# Swapping side chains on a nanobody against a YokE-like PH domain

The target was a YokE-like PH domain-containing protein from Chloroflexota.

Target sequence: MGDYNRSTKEISFEQITPDVMQSINQYIEKYNLGDILKDVSQCIISTSEKIKKGLFGGAGPKLLVQTAILTNRWLILADRVDQNAIYIRTMQLSDITVEDYEKSSFYKMIPDTGLNISGMVTDASENGTFFLPLGKDAAGDKFKEAVIRLVQEAKK

Starting nanobody, numbered sequentially along the chain: EVQLQASGGGLVQAGGSLRLSCAASGSISSRTIRAWYRQSPGKERELVAKSLGSKTDYADSVKGRFTISNDAAKNTVDLQMNSLKPEDTAVYYCNANIFRLIGGWWIIKAVWGQGTQVTVSS

A model of the two together, with the target as the first chain:
């Protein structure tokens, strides 16, 4: 998207910072999700930094640092917005559909990289398509392909 | 809650013109992609034209014949269809994809209007 410079790197599960991991665990407890962190396939950190010249007039955070955990059954997101609040989202892979954003009908009008995700989110009362930003780089591409593959496998 | 109402369909002879209009309830932000789609019997719905501010994009089959435009005063997005062909016969749907920021994330909310029939006789 013209509003952000984005990058992604792969990390190990053990590299997730304690405050992020605490937020995830509190969320799991609050919603009684059980052992959703079993069989981790991939973890990433994605960073999105707003550029001064933006398509949408400067709306949105200046800095988004997203930790993502992908398991065989779950996608867990922990988003730190502007170095402050951490927001948690969890999605069962069998409950969502995903689309490469670059193949979406939006791409030509609003260039960006990542995934469009639709379906059930654990605590969401909101229907719609969630945009997961990813870097246009090796780790971002690998993660995108892994999510697409595992979502397809979860629906068999 | 935004609602869309399409109008302006009808029967027209090949080579003729027709103007479709899509009115939106309430204010639509500049962070909205407005579009027209069409669906012929037995076919999947296909994009005809879309706009975001002054940016526009058209299906190859309608380029040069169709024009999408916004009318901020009427809160409408219109589709001017010229040089109509029998192949343009379809139900036409207007669409809005509204980009909302919730909890630091962009969420895209799709809204669809009811269809309006366009029939082009040979």
């Amino acid at each position: 998207m013209g509003d952000y410079n984005r990058s992604t790197k792969e990390i190990s599960f053990e590299q997730i910072t304690p405050d992020v991991m605490q937020s995830i665990n509190q969320y799991i407890e609050k919603y009684n999700l059980g052992d959703i962190l079993k069989d981790v396939s991939q973890c990433i950190i994605s960073t999105s930094e707003k550029i001064k010249k933006g398509l949408f007039g400067g709306a949105g955070p200046k800095l988004l640092v997203q930790t993502a955990i992908l398991t065989n059954r779950w996608l867990i997101l922990a988003d730190r917005v502007d170095q402050n609040a951490i927001y948690i989202r969890t999605m069962q892979l069998s409950d969502i559909t995903v689309e490469d954003y670059e193949k979406s009908s939006f791409y030509k009008m609003i260039p960006d990289t990542g995934l469009n995700i639709s379906g059930m989110v654990t605590d969401a009362s909101e229907n719609g398509t969630f945009f997961l930003p990813l870097g246009k780089d090796a780790a971002g591409d690998k993660f995108k392909e892994a999510v697409i593959r595992l979502v397809q496998e979860a629906k068999k | 809650e935004v609602q869309l109402q399409a109008s302006g369909g009808g029967l027209v002879q090949a080579g003729g013109s027709l103007r479709l209009s899509c009115a939106a309830s309430g204010s639509i932000s500049s962070r909205t992609i407005r579009a027209w789609y069409r669906q012929s019997p037995g076919k999947e719905r296909e994009l005809v034209a879309k706009s975001l501010g002054s940016k526009t994009d058209y299906a190859d089959s309608v380029k040069g014949r169709f024009t999408i435009s916004n009318d901020a005063a009427k809160n409408t997005v219109d589709l001017q269809m010229n040089s109509l062909k029998p192949e343009d016969t379809a139900v036409y749907y207007c669409n809005a994809n509204i980009f909302r920021l919730i909890g630091g994330w962009w969420i895209i909310k799709a809204v669809w209007g009811q269809g309006t029939q366009v029939t082009v006789s040979s």

Every structure and binding change here is a computer prediction, not an experimental observation.

## 1. Arg31→Met and Asp57→Glu

With both swaps included, the binder was predicted to outbind the starting design. In CDR1, Arg31 had rested on the target's Phe56 and hydrogen-bonded to its backbone. Methionine lost that bond but packed against both Phe56 and Ala59, a plausible fit for a nonpolar chain. In CDR2, Glu57 only grazed the target's Lys108, where aspartate had formed a salt bridge. The swaps could not be credited separately, and the pair became the incumbent.

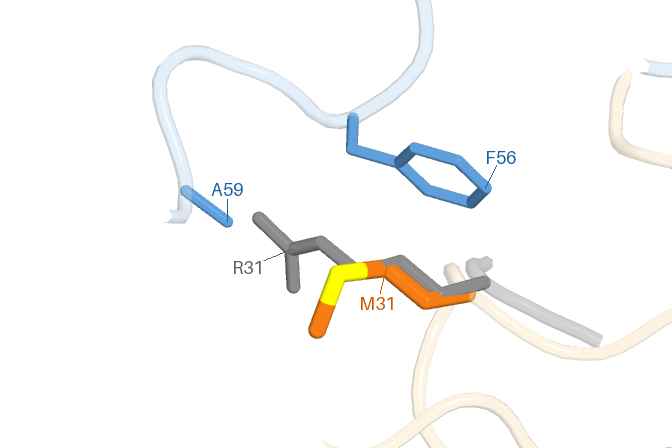
Arg31→Met beside the target's Phe56 and Ala59, with the old side chain gray, the new one orange and target residues blue. Each close-up shows one of several predicted models, with close polar atoms joined by dashes; the discussion ignores those that don't recur across predictions.

## 2. Ile102→Leu and Gly103→Ser

The predicted effect of these CDR3 swaps on binding was neutral. Leu102 lost isoleucine's packing on the target's Glu126, while Ser103 settled against Tyr87, which glycine had only brushed. The changes may have cancelled out, and the incumbent stayed.

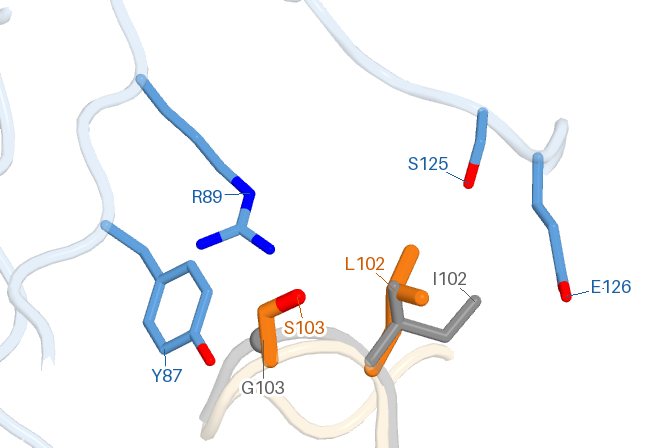
Ile102→Leu and Gly103→Ser with the target's Tyr87, Arg89, Ser125 and Glu126.

## 3. Lys55→Asn, Phe99→Leu and Ile108→Thr

This mutant's modelled grip on the target was far looser than before, with no reliable bound structure. In the incumbent, Lys55 had hydrogen-bonded to the backbone of the target's Met109, Phe99 had packed on Met1, Phe106 and Ile110, and Ile108 had also leaned on Phe106. Shrinking both partners of that aromatic ring may have been costly, but no swap was isolated. None was kept.

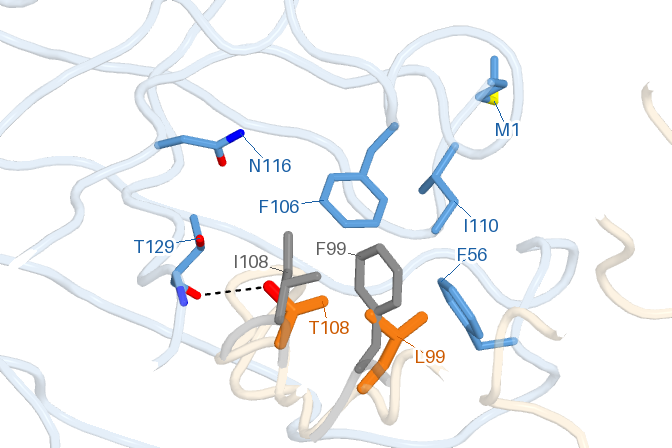
Phe99→Leu and Ile108→Thr with the target's Met1, Phe106, Ile110 and Thr129.

## 4. Ile108→Asp

After this lone CDR3 swap, the binder was expected to bind far more loosely, and it could not be placed with confidence. Ile108 had paired backbones with the target's Thr129 while its side chain covered Phe106. A carboxylate probably suited that greasy spot poorly, since charges are costly to pull out of water. Isoleucine stayed.

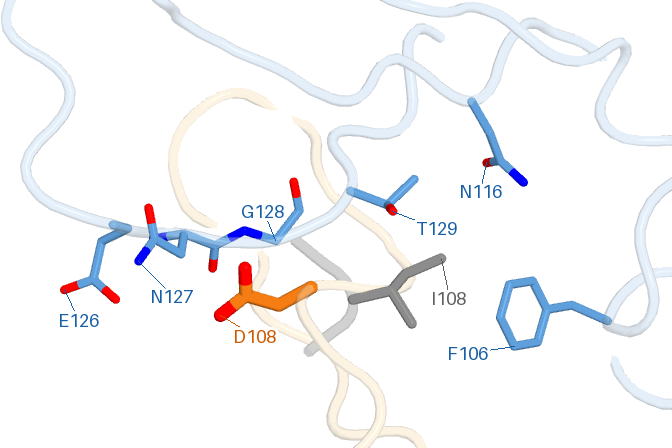
Ile108→Asp, overlaid on the incumbent's pose, near the target's Phe106, Asn116 and Thr129.

## 5. Ile102→Thr

With threonine here, the binder was predicted to track the incumbent closely. Packing on the target's Glu126 faded to a light touch, and the binder's Lys109 lost its salt bridge to the same residue. Neither contact seemed essential, but the swap was not adopted.

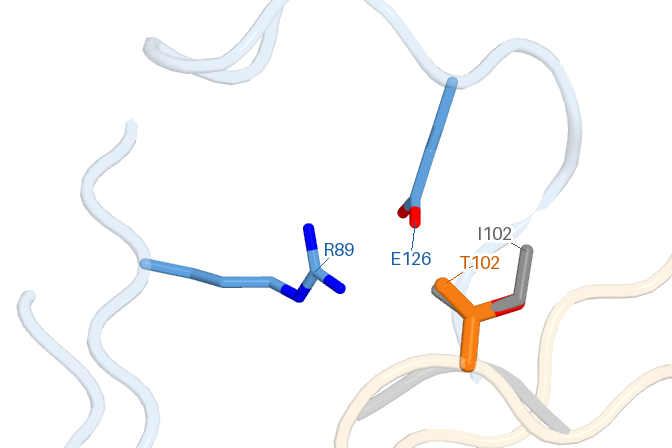
Ile102→Thr near the target's Arg89 and Glu126.

## 6. Trp105→Ala

The computed effect of this CDR3 swap on binding was positive. Tryptophan had packed on the target's Leu77, Asp79, Arg89 and Phe130 and hydrogen-bonded to Asp79. Alanine kept only Phe130, and the binder's Ile102 also slipped off Glu126. Lost contacts do not explain a gain, though the bulky ring may have been an awkward fit beside charged residues. This mutant became the incumbent.

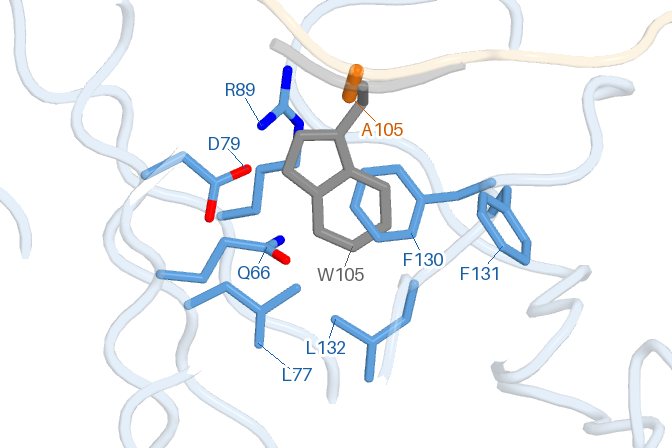
Trp105→Ala among the target's Leu77, Asp79, Arg89 and Phe130.

## 7. Glu57→Phe and Phe99→Val

The double mutant's predicted grip was far looser than before. Phe57 still lay against the target's Lys108 but could not form the salt bridge that glutamate made in this model of the incumbent. Val99 lost Phe106 and Ile110 and scarcely reached Met1. Emptying that hydrophobic cluster seemed the likelier cause, though either swap could have contributed. Both were dropped.

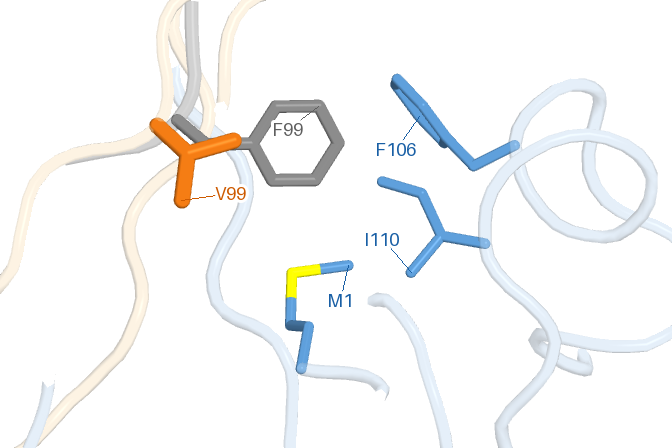
Phe99→Val facing the target's Met1, Phe106 and Ile110.

## 8. Met31→Ile, Gly103→Asn and Ile107→Pro

After these three swaps, the binder was predicted to bind far more loosely, and no convincing complex emerged. Met31 had touched the target's Phe56, Gly103 had made little contact, and Ile107 had lain on Gly128 and Phe130. The binder's Trp106 and Ile108 had both paired backbones with a target strand, so a rigid proline between them may have distorted that pairing. The incumbent stayed.

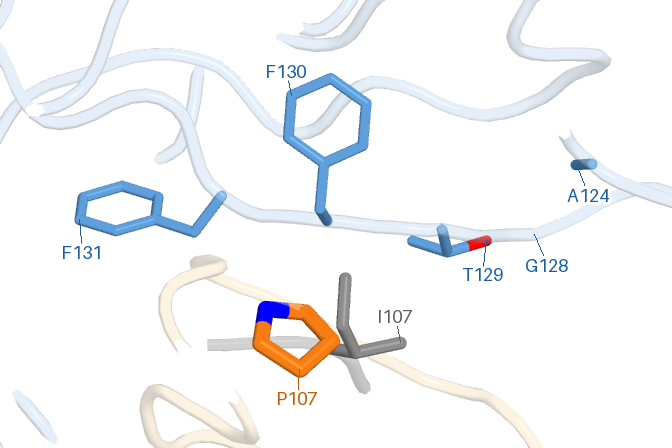
Ile107→Pro alongside the target's Gly128, Thr129, Phe130 and Phe131.

## 9. Met31→Ile

With only this swap included, the binder was expected to match the incumbent closely. Isoleucine packed on the target's Phe56 as methionine had, and the binder's Phe99 and Trp106 picked up contacts with that ring too. Either nonpolar side chain apparently served, which pointed to the previous mutant's other swaps as its problem. Methionine remained.

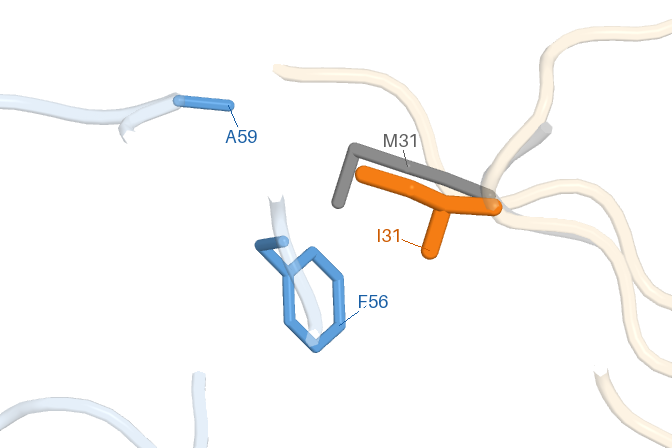
Met31→Ile beside the target's Phe56 and Ala59.

## 10. Gly103→Phe and Ile107→Met

The modelled effect of this pair on binding was neutral. Phe103 packed on the target's Tyr87, and Met107 traded Gly128 for Thr129 while keeping Phe130. Both sites seemed to have room for different side chains, but neither swap was carried forward.

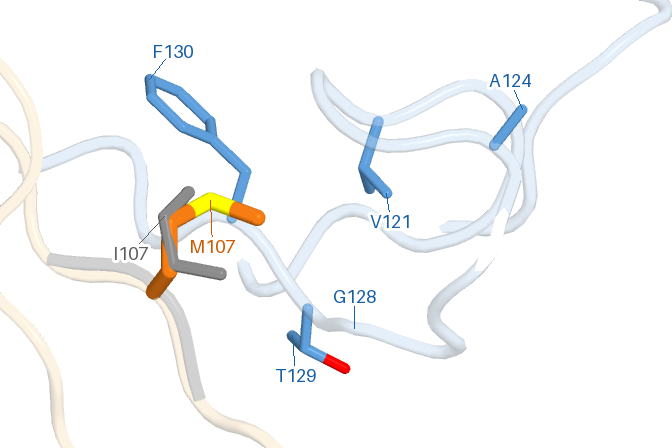
Ile107→Met near the target's Gly128, Thr129 and Phe130.

## 11. Leu52→Glu, Phe99→Trp and Ile108→Val

This mutant's computed grip was far looser than before, and its position on the target was uncertain. In CDR2, Leu52 had nestled against the target's Leu55, Phe56, Met109 and Ile110, an unpromising place for a charge. The other swaps enlarged one partner of the target's Phe106 and trimmed another. Any of the three could have disturbed this nonpolar surface, and all were discarded.

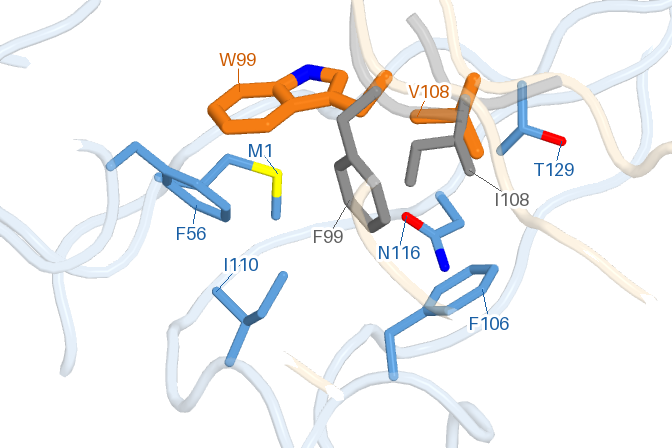
Phe99→Trp and Ile108→Val, overlaid on the incumbent's pose, with the target's Met1, Phe56, Phe106 and Ile110.

## 12. Met31→Ile, Leu101→Phe and Gly103→Arg

After these swaps, the binder was predicted to bind tighter. Leu101 had packed only on the target's Gly60, whereas phenylalanine also reached Pro61, Leu64 and Val81. Arg103 lay against Tyr87 and its backbone hydrogen-bonded to Arg89, although this brought two positive charges close. Ile31 touched Phe56 and Ala59, and the binder's Trp106 gained packing on Gly60 and Phe131.

Since Met31→Ile alone had looked neutral, the gain probably involved the CDR3 swaps, whose shares could not be separated. All three entered the new incumbent.

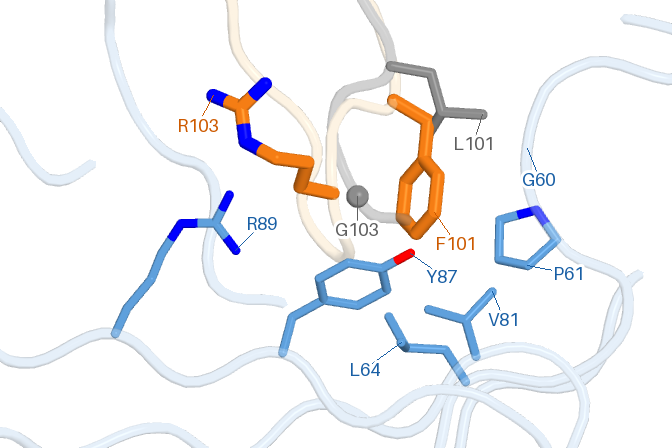
Leu101→Phe and Gly103→Arg with the target's Gly60, Pro61, Leu64, Val81, Tyr87 and Arg89.

## 13. Glu57→Ile and Ile108→Tyr

With these two swaps included, the binder was expected to underperform the incumbent. Ile57 packed on the target's Lys108 and Met109, which glutamate had only skimmed. Tyr108 kept Phe106 and the backbone pairing with Thr129, and added packing on Asn116 and Thr129. The binder's Trp106, however, lost its packing on Phe131. The larger ring may have nudged CDR3, but the contacts did not clearly explain the decline. Neither swap survived.

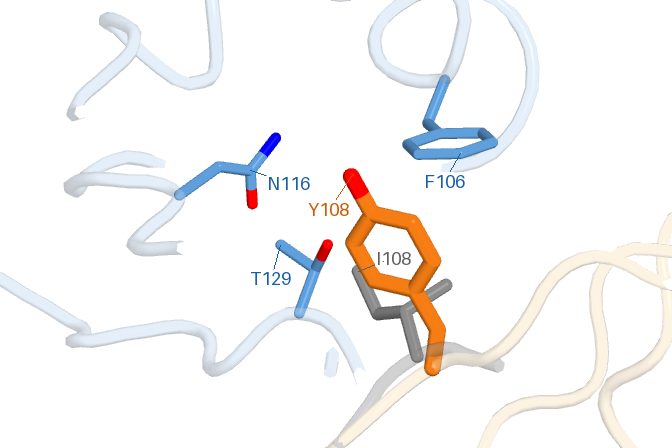
Ile108→Tyr beside the target's Phe106, Asn116 and Thr129.

## 14. Ile102→Asn and Ile107→Ser

The predicted effect of these polar swaps on binding was neutral. Asn102 lost the hydrogen bond from isoleucine's backbone to the target's Arg89, and Ser107 gave up packing on Gly128 and Phe130, while the binder's Ile108 gained packing on Thr129. Neither replaced side chain appeared crucial. The incumbent held.

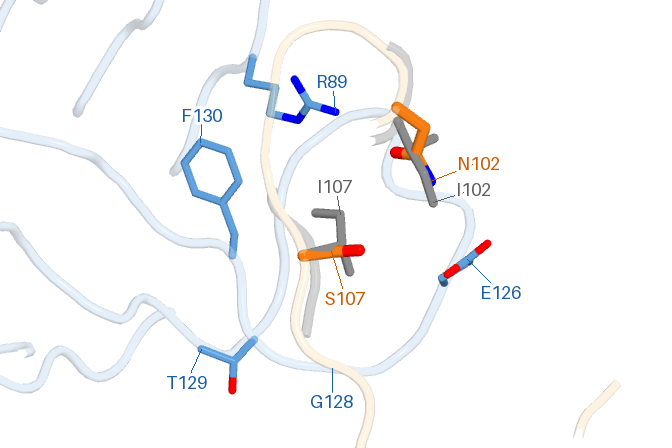
Ile102→Asn and Ile107→Ser with the target's Arg89, Glu126, Gly128, Thr129 and Phe130.

## 15. Lys55→Met

This CDR2 mutant's modelled grip was no tighter or looser than before. Methionine kept lysine's packing on the target's Met109 but could not hydrogen-bond to its backbone. Elsewhere, the binder's Arg103 gained a salt bridge to Glu126, and Ile31 lost touch with Ala59. Lysine's hydrogen bond looked dispensable, but the swap was not kept.

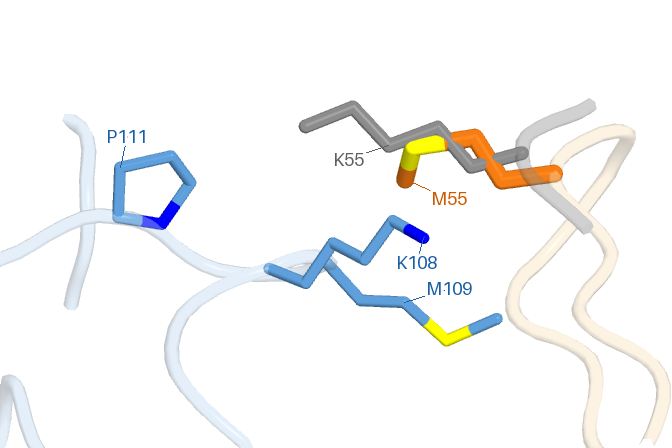
Lys55→Met near the target's Lys108, Met109 and Pro111.

## What this target wants

The best design was mutant 12, carrying Arg31→Ile, Asp57→Glu, Leu101→Phe, Gly103→Arg and Trp105→Ala. It had a confidently modelled interface and was predicted to bind far better than the starting nanobody.

Final sequence: EVQLQASGGGLVQAGGSLRLSCAASGSISSITIRAWYRQSPGKERELVAKSLGSKTEYADSVKGRFTISNDAAKNTVDLQMNSLKPEDTAVYYCNANIFRFIRGAWIIKAVWGQGTQVTVSS

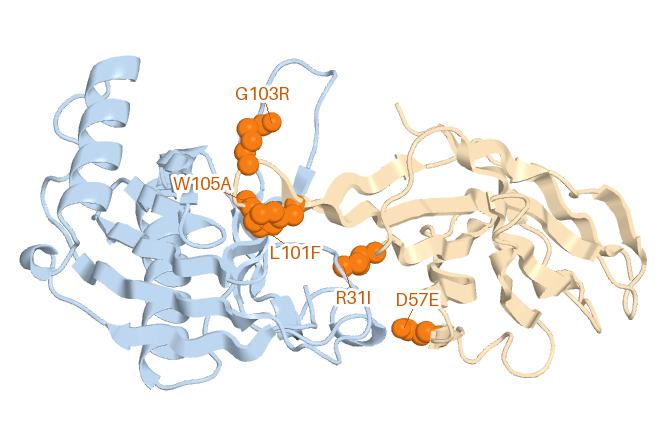
The final complex, with the target pale blue, the binder pale orange and side chains that differ from the start as orange spheres.

The predictions favored nonpolar cover for the target's Phe106, Met109 and Ile110, supplied by the binder's Ile33, Leu52, Phe99 and Ile108. They also favored keeping the binder's Trp106 and Ile108 paired, backbone to backbone, with the target's Phe131 and Thr129. Every mutant that altered binder position 99 or 108 fared worse, although only Ile108→Asp was tested alone.

Around that core, the models preferred a small alanine to tryptophan at binder position 105 and accepted methionine or isoleucine at 31. Phe101 and Arg103 did well together, extending contact to the target's Pro61, Leu64, Val81 and Tyr87. Binder positions 55, 102, 103 and 107 tolerated some variety.

The clearest thing to avoid was a negative charge at binder position 108. With less certainty, the predictions also argued against resizing Phe99, putting a charge at 52, placing proline at 107, or assuming that more contacts would mean tighter binding.